# Side-chain changes in a minibinder designed against CyaY

The target was the bacterial iron-sulfur cluster assembly protein CyaY.

Target sequence: MMWPLAKVKFMSEAQFHEQVDDLFLQVEEILDEAESDIDYVNTSGLLTISCENASQIILSRQPPLSQVWLACLAGGLHFEQQQGSWRLTTDKSQTLGQCLAQALQAQAQERFDCSALDVLPA

Starting binder sequence: NRRRSREEEARLIERFKRAPREYAEGRISAEENERRHKELVAEARRQGFSPAEIIEIMAEGFLEYLEEQ

Modelled complex:
């Protein structure tokens, strides 16, 4: 079976990492527009967001599950791809963008529009 | 001397690593995994860890799980 041909492909770990790399870049672009003093560090599979009050929000890629995990004061939230977006595993009506915006509101006291995170690239 | 706090931190990191392993193995549901994370956060608060410390402990557990895969 020749895998480079234009046929239906199984999502690989490499494809997962590429999609998460794109997601983390979008998050960084959103945070670059912050009015408050927010810093972030992207290393070791984590995107660590440090709010002005030293509170943190952390995104972690989880390749074995094809998931992204969000650590915030609300707890550990887990997201999987469904219907073109990253959706909360315990409530498919909630997206990663919605949950991240809620965490930023609670911990950074700033409103963000994170809706760009809810559209996976074609 | 922070010896006791470091031992408590290490135990919490291990628990934050173990729950996602059980979830990934299909032993617990996504809802049960999230309930366990909430309970672990609440327990860490009762032990006197600050919010910043709890988030770092949770993230360390996530990272250790990832490194084992």
């Amino acid at each position: 079976m020749m895998w480079p041909l234009a046929k239906v492909k199984f999502m690989s770990e490499a494809q997962f990492h590429e999609q998460v790399d794109d997601l983390f870049l979008q998050v960084e672009e959103i945070l670059d527009e912050a009015e408050s003093d927010i810093d972030y560090v992207n290393t070791s599979g984590l995107l660590t967001i440090s709010c002005e009050n030293a509170s943190q929000i952390i995104l972690s890629r989880q390749p074995p599950l094809s998931q992204v995990w969000l650590a915030c004061l609300a707890g550990g939230l887990h997201f999987e791809q469904q219907q073109g977006s990253w959706r909360l595993t315990t409530d498919k009506s909630q997206t990663l963008g919605q949950c991240l915006a809620q965490a930023l509101q609670a911990q950074a006291q700033e409103r963000f529009d994170c809706s760009a995170l809810d559209v996976l690239p074609a | 001397n922070r010896r006791r706090s470091r031992e408590e931190e290490a135990r919490l990191i291990e628990r934050f690593k173990r729950a996602p392993r059980e979830y990934a193995e299909g032993r617990i549901s996504a809802e049960e995994n999230e309930r366990r994370h909430k309970e672990l956060v609440a327990e860490a608060r009762r032990q006197g860890f600050s919010p910043a410390e709890i988030i770092e402990i949770m993230a360390e557990g996530f990272l250790e799980y990832l490194e084992e895969q």

All structures and binding outcomes described here were predicted by computation, and none was measured.

## Phe62→Asn

Phe62→Asn, in binder helix 3, ranked far better than the starting design, the initial reference. The phenylalanine had rested against target Ser60 and Trp69. Asparagine kept the Trp69 contact and formed hydrogen bonds to target Ser60 and Gln62, suggesting that a small amide suited this partly polar patch better than a phenyl ring. Elsewhere, binder Tyr23 gained contact with target His78 and binder Met58 with target Trp69, while binder Pro20 and Ala59 lost their packing. This variant became the reference.

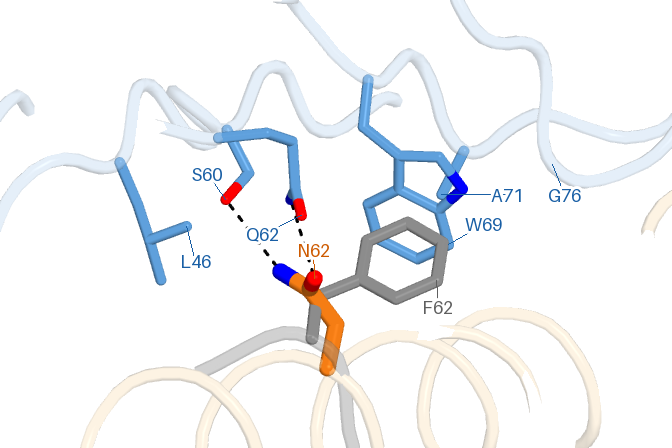
Phe62→Asn is shown with the old side chain in gray, the new one in orange, and target residues including Ser60, Gln62 and Trp69 in blue. Throughout, dashed lines are the polar contacts of just the one model drawn; some don't hold up in repeat predictions, and the text doesn't count them.

## Glu56→Asn + Ala59→Trp + Leu66→Asn

The calculation strongly disfavored Glu56→Asn + Ala59→Trp + Leu66→Asn and gave no reliable complex. These helix 3 residues had only grazed the target: Glu56 at Gln56, Ala59 at Ile58 and Trp69, and Leu66 along Ser60 to Pro63. A bulky tryptophan may have crowded the interface, but its effect was not isolated.

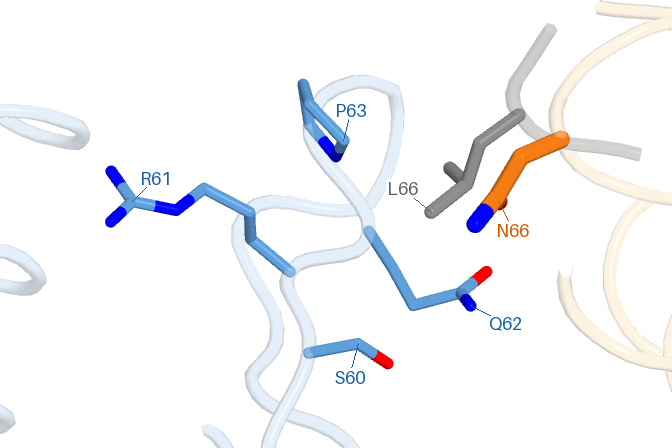
Leu66→Asn is shown beside target Ser60, Arg61, Gln62 and Pro63.

## Tyr23→Asn

Predicted binding was greatly reduced by Tyr23→Asn in helix 1. The tyrosine had lain against target Leu65, Gln67 and His78 and hydrogen-bonded to Gln67; without it, the binder could not be placed with confidence. Asparagine was probably too short to replace the ring's surface or reach the same partner.

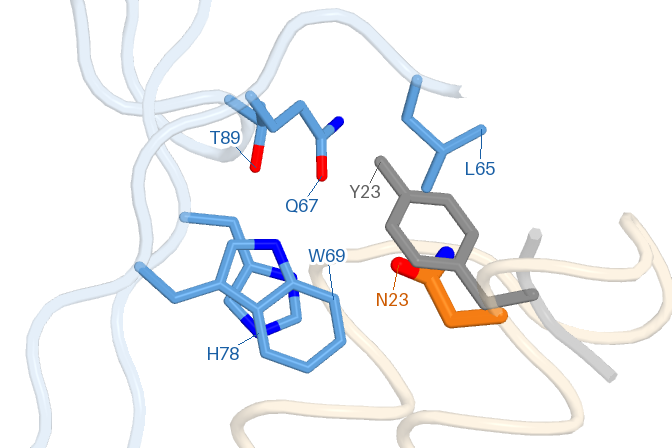
Tyr23→Asn is shown with target Leu65, Gln67, Trp69 and His78.

## Ala30→Ile + Ile55→Met + Met58→Gly

Ala30→Ile + Ile55→Met + Met58→Gly came out far behind, with no dependable binding mode. In helix 3, Ile55 had contacted target Gln56, Cys72 and Leu73, and Met58 had covered target Trp69 and Gly75. Ala30, in helix 2, had only brushed target Thr89 and Thr90. Glycine removes side-chain packing and tends to weaken helices, a plausible cause, although the other changes may have contributed.

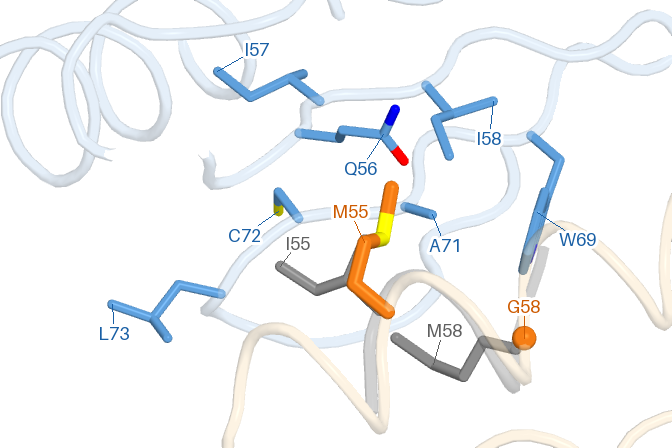
Ile55→Met and Met58→Gly are overlaid on the reference pose, near target Gln56, Trp69, Cys72 and Leu73.

## Glu34→Leu + Ala52→Leu + Ile55→Met

The variant Glu34→Leu + Ala52→Leu + Ile55→Met ranked far worse, and its position on the target was uncertain. Leucine could not supply the side-chain hydrogen bond that Glu34, in helix 2, had made to target Thr90. In helix 3, Ala52 had sat against target Ser55, possibly with little room to grow, and methionine replaced the more rigid isoleucine beside target Cys72 and Leu73. Ile55→Met was shared with the preceding variant but was not tested alone.

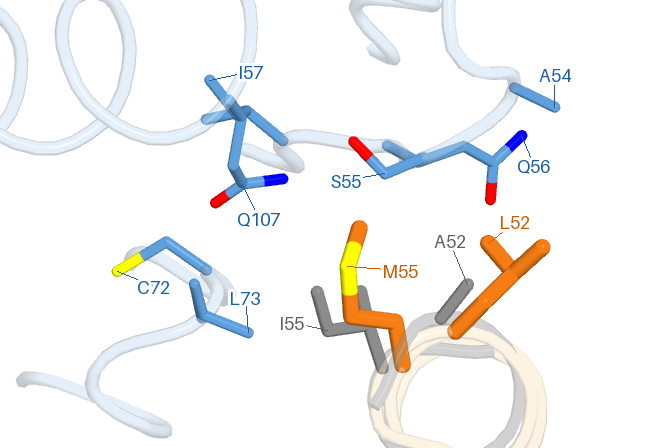
Ile55→Met and Ala52→Leu are superimposed on the reference pose, with target Ser55, Gln56, Cys72 and Leu73.

## Ala24→Gly + His37→Gln + Ile55→Leu

Ala24→Gly + His37→Gln + Ile55→Leu was favored by the calculation. In helix 2, His37 had scarcely reached target Trp69 and Gly76, whereas glutamine hydrogen-bonded to target Trp69 and His78 and lay against Gly76. In helix 3, leucine retained the isoleucine's contacts with target Gln56, Cys72 and Leu73 and added Ile58 and Ala71. Glycine in helix 1 gave up most of the alanine's contact with target Leu65.

The new hydrogen bonds and fuller nonpolar packing could each explain the gain, but their contributions were not separated. All three changes were carried forward with Asn62 as the new reference.

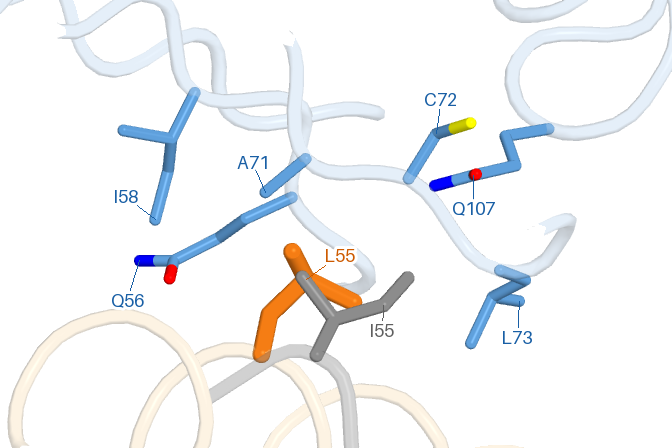
Ile55→Leu is shown among target Gln56, Ile58, Ala71, Cys72 and Leu73.

## Asn33→Thr

With Asn33→Thr in helix 2, predicted binding was essentially unchanged. The asparagine's hydrogen bond to target His78 gave way to a glancing contact, suggesting that this bond was dispensable. The reference kept Asn33.

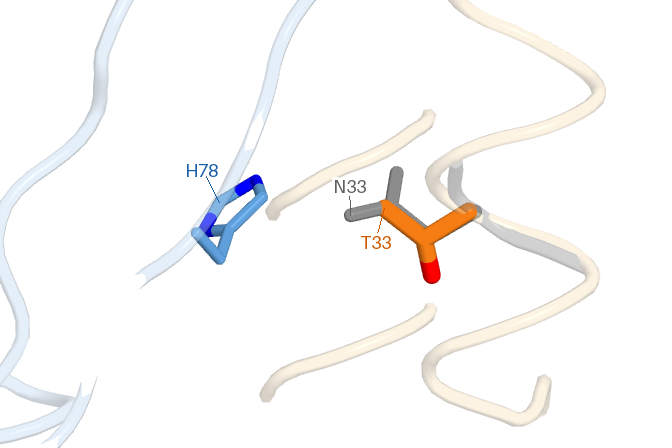
Asn33→Thr is shown next to target His78.

## Leu55→Asn

Leu55→Asn was strongly disfavored, and no reliable complex emerged. The leucine had occupied a largely nonpolar patch formed by target Ile58, Ala71, Cys72 and Leu73, together with Gln56. Asparagine has a similar branched shape, so the loss probably reflected the cost of placing a polar group there.

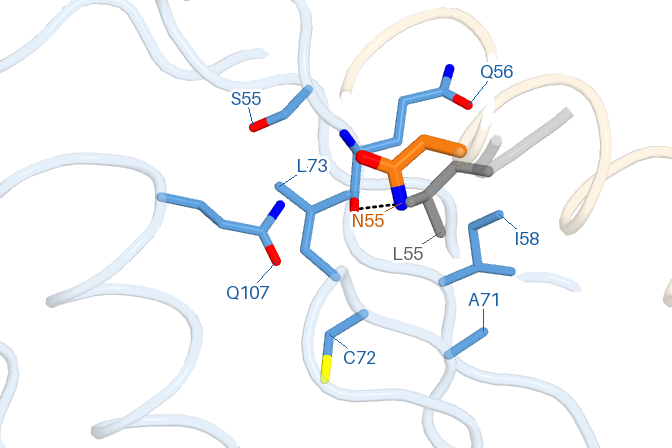
Leu55→Asn is shown with target Gln56, Ile58, Ala71, Cys72 and Leu73.

## Ala30→Val + Gln37→Glu + Ala59→Val

Ala30→Val + Gln37→Glu + Ala59→Val fell far behind in the prediction. Both valines added packing, Val30 with target Thr89 and Val59 with target Ile58 and Trp69. Glu37, however, lost the glutamine's hydrogen bonds to target Trp69 and His78 and bonded to the backbone of target Gly76 instead. Along helix 2, binder Glu31, Asn33 and Glu34 also lost interactions with target Thr90, His78 and Leu77, respectively. Exchanging a neutral amide for a charged carboxylate may have disrupted this network, though the valines could also have displaced the helices.

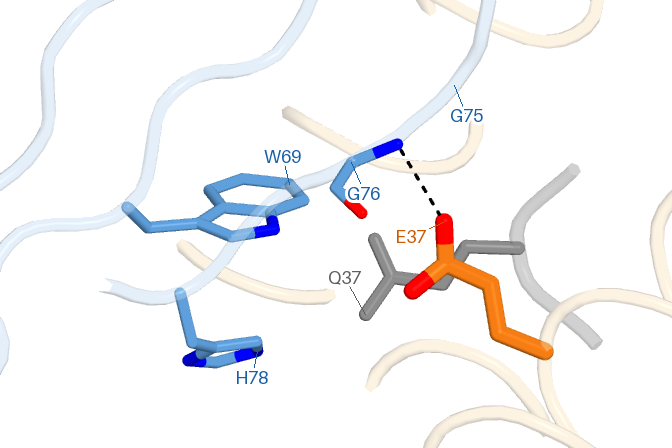
Gln37→Glu is shown near target Trp69, Gly75, Gly76 and His78.

## Ala30→Glu + Lys38→Met + Glu56→Pro

Predicted binding dropped sharply with Ala30→Glu + Lys38→Met + Glu56→Pro, leaving the binding mode unresolved. The original residues had made only marginal contacts: Ala30 with target Thr89 and Thr90, Lys38 with target Ala74 and Gly75, and Glu56 with target Gln56. Those contacts did not explain so large an effect. Proline may have distorted helix 3 immediately beside binder Leu55.

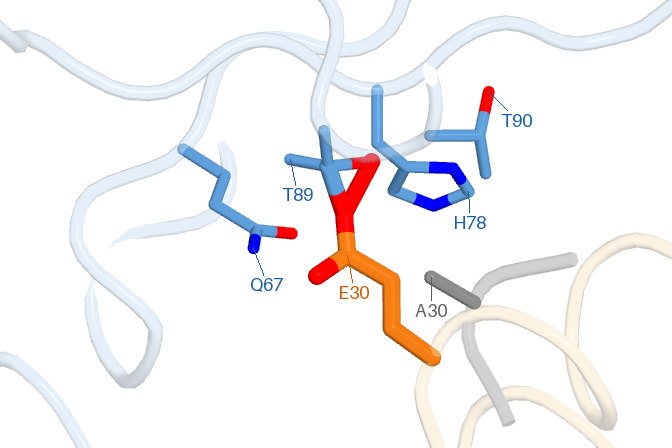
Ala30→Glu is shown with target Gln67, His78, Thr89 and Thr90.

## Ala30→Ser

Ala30→Ser ranked about level with the reference and was not retained. Where alanine had skimmed target Thr89 and Thr90, serine formed a hydrogen bond to Thr89. At the edge of the interface, such a bond may do little more than replace one to water.

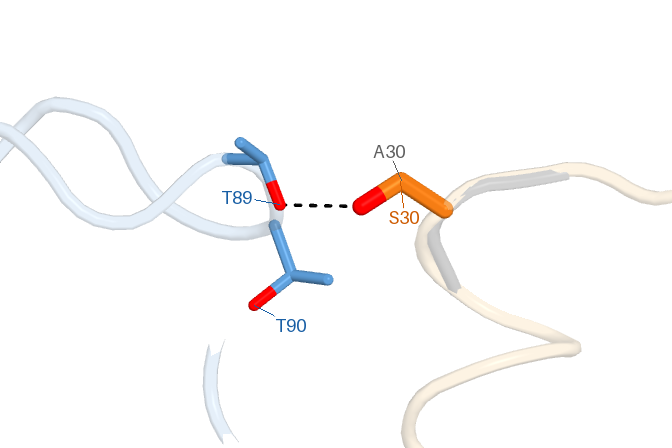
Ala30→Ser is shown beside target Thr89 and Thr90.

## Lys38→Ala

The calculation neither favored nor disfavored Lys38→Ala in helix 2, and the reference stood. Both residues made only faint contact with target Ala74 and Gly75, so the lysine's length and charge appeared to contribute little.

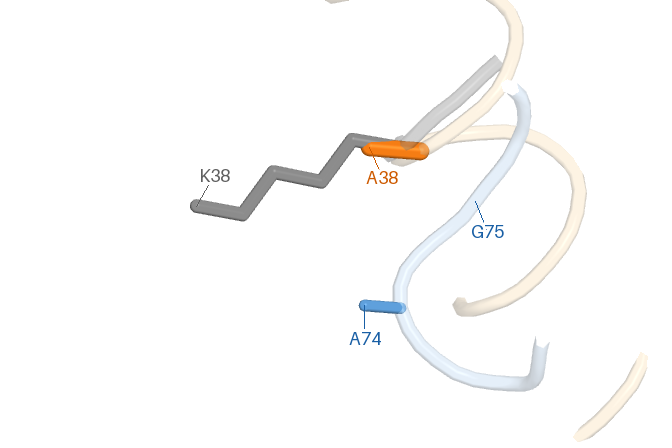
Lys38→Ala is shown near target Ala74 and Gly75.

## Val41→Ala + Leu55→Phe + Asn62→Gly

Val41→Ala + Leu55→Phe + Asn62→Gly ranked far worse and could not be placed reliably. Alanine shortened a helix 2 side chain that had met target Leu73, and phenylalanine may have been too large for the leucine's site. Glycine removed the amide that had hydrogen-bonded to target Ser60 and Gln62. Any of these changes could have been responsible.

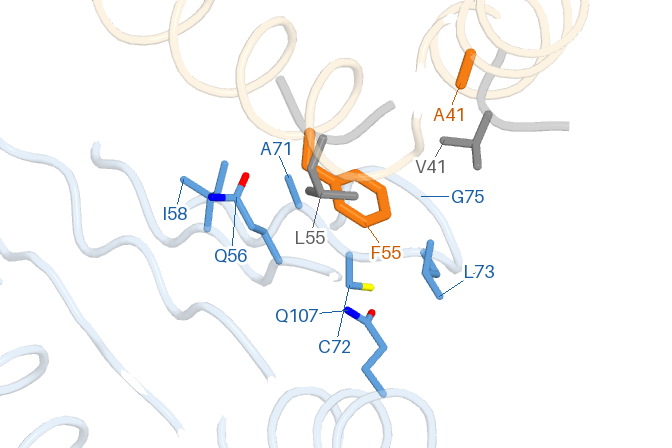
Leu55→Phe and Val41→Ala are shown with target Ile58, Ala71, Cys72 and Leu73.

## Asn33→Ser

Asn33→Ser came out behind the reference in the prediction. Serine preserved a hydrogen bond to target His78, whereas threonine had lost it without penalty. The contacts therefore did not account for this result.

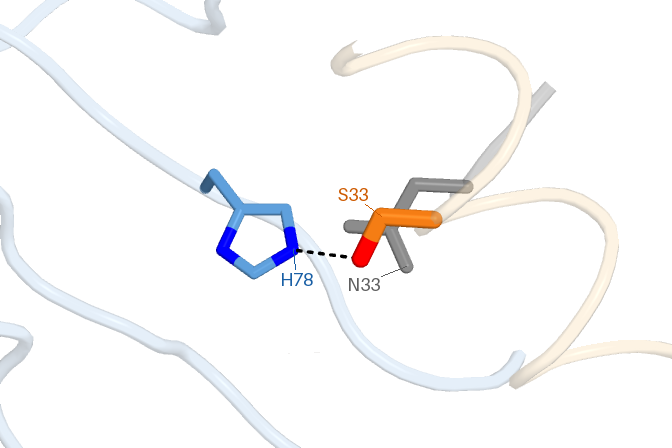
Asn33→Ser is shown beside target His78.

## Lys38→Ser

Lys38→Ser left predicted binding about the same and was not adopted. Serine replaced the lysine's slight contact with a hydrogen bond to the backbone of target Ala74. As at binder position 30, an added peripheral bond brought no evident advantage.

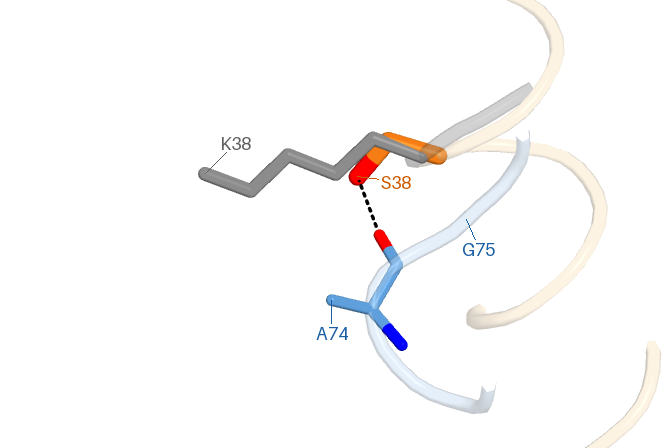
Lys38→Ser is shown with target Ala74 and Gly75.

## Glu31→Gln

Glu31→Gln, in helix 2, came out roughly even with the reference, which was kept. Glutamine leaned against target Thr90 as glutamate had, implying that this contact did not depend on a negative charge.

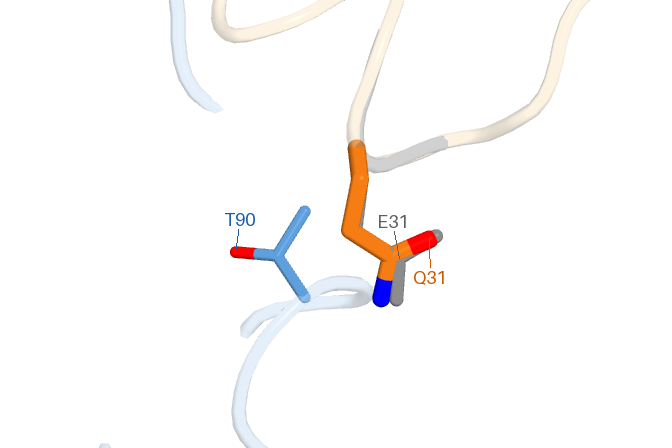
Glu31→Gln is shown next to target Thr90.

## Leu55→Ser

The calculation heavily disfavored Leu55→Ser. The new serine contacted target Ser55 and Gln56 and hydrogen-bonded to the Gln56 backbone, but the leucine's packing with target Ile58, Ala71, Cys72 and Leu73 disappeared. Binder Gln37 also lost its bonds to target Trp69 and His78, and binder Met58 left Trp69, which binder Pro20 and Tyr23 now touched. Together with Leu55→Asn, this suggested that a nonpolar anchor here helped to hold the wider interface in place.

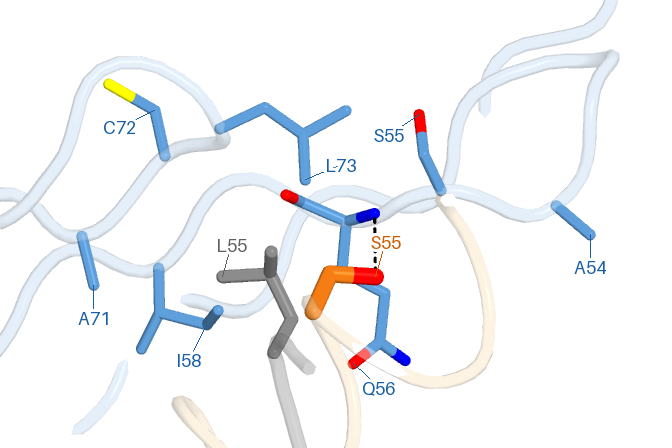
Leu55→Ser is shown among target Ser55, Gln56, Ile58, Ala71, Cys72 and Leu73.

## Tyr23→Gln + Met58→Leu + Leu66→Thr

For Tyr23→Gln + Met58→Leu + Leu66→Thr, predicted binding was much reduced and no trustworthy complex was obtained. Glutamine removed the ring that had spanned target Leu65, Gln67 and His78. In helix 3, Met58 had contacted target Trp69, Ala71 and Gly75, and Leu66 had met target Gln62. The outcome was consistent with that of Tyr23→Asn, although it could not be assigned to the tyrosine alone.

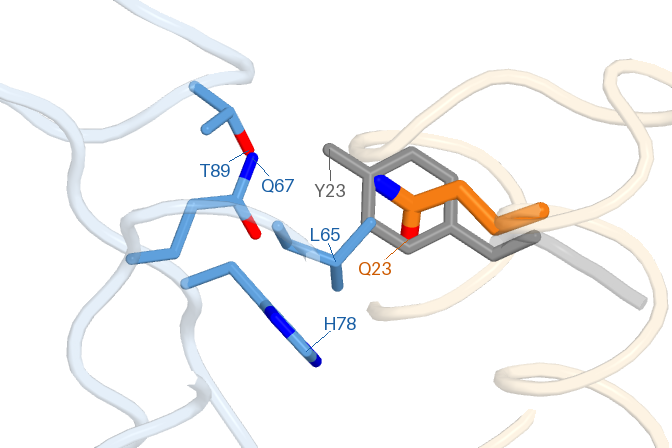
Tyr23→Gln is overlaid on the reference pose, with target Leu65, Gln67, His78 and Thr89.

## Final design: Ala24→Gly + His37→Gln + Ile55→Leu + Asn62 in place of Phe

The best design combined Phe62→Asn with Ala24→Gly + His37→Gln + Ile55→Leu. It ranked far better than the starting design, and its interface was predicted with confidence.

Final binder sequence: NRRRSREEEARLIERFKRAPREYGEGRISAEENERRQKELVAEARRQGFSPAEILEIMAEGNLEYLEEQ

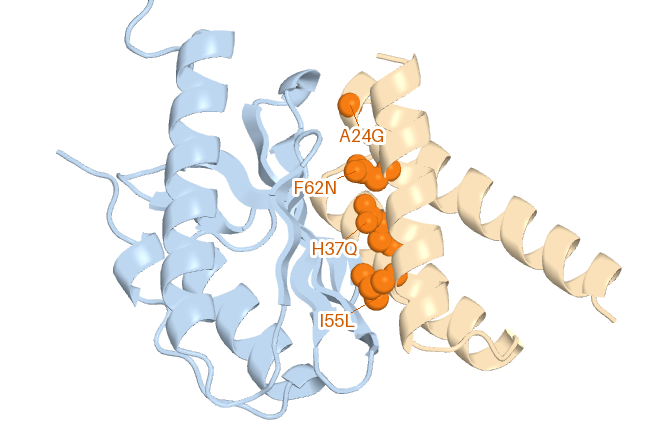
The whole final complex is shown with the target in pale blue, the binder in pale orange, and the side chains that differ from the start as orange spheres.

## What the predictions favored against CyaY

The predictions favored a binder that matched both the nonpolar and the polar patches on the target's strands. Single changes gave the clearest support to three binder positions. Position 55 called for an aliphatic residue such as leucine against target Ile58, Ala71, Cys72 and Leu73. Position 23 favored tyrosine across target Leu65, Gln67 and His78. At position 62, asparagine bonded to target Ser60 and Gln62 was much preferred to phenylalanine.

Evidence from combined changes was less direct. It pointed to a neutral glutamine at binder position 37, bonded to target Trp69 and His78, a methionine at 58 over target Trp69, and a glutamate at 34 bonded to target Thr90. Binder positions 30, 31 and 38 tolerated the single changes tried, and extra hydrogen bonds at 30 and 38 brought no predicted gain. Position 33 accepted threonine but ranked worse with serine.

The predictions argued most clearly against small polar residues at binder position 55 and against removing the ring at 23. They also suggested avoiding a carboxylate at 37, and glycine, proline or added aromatic bulk within helix 3, although each of those changes was tested only alongside others.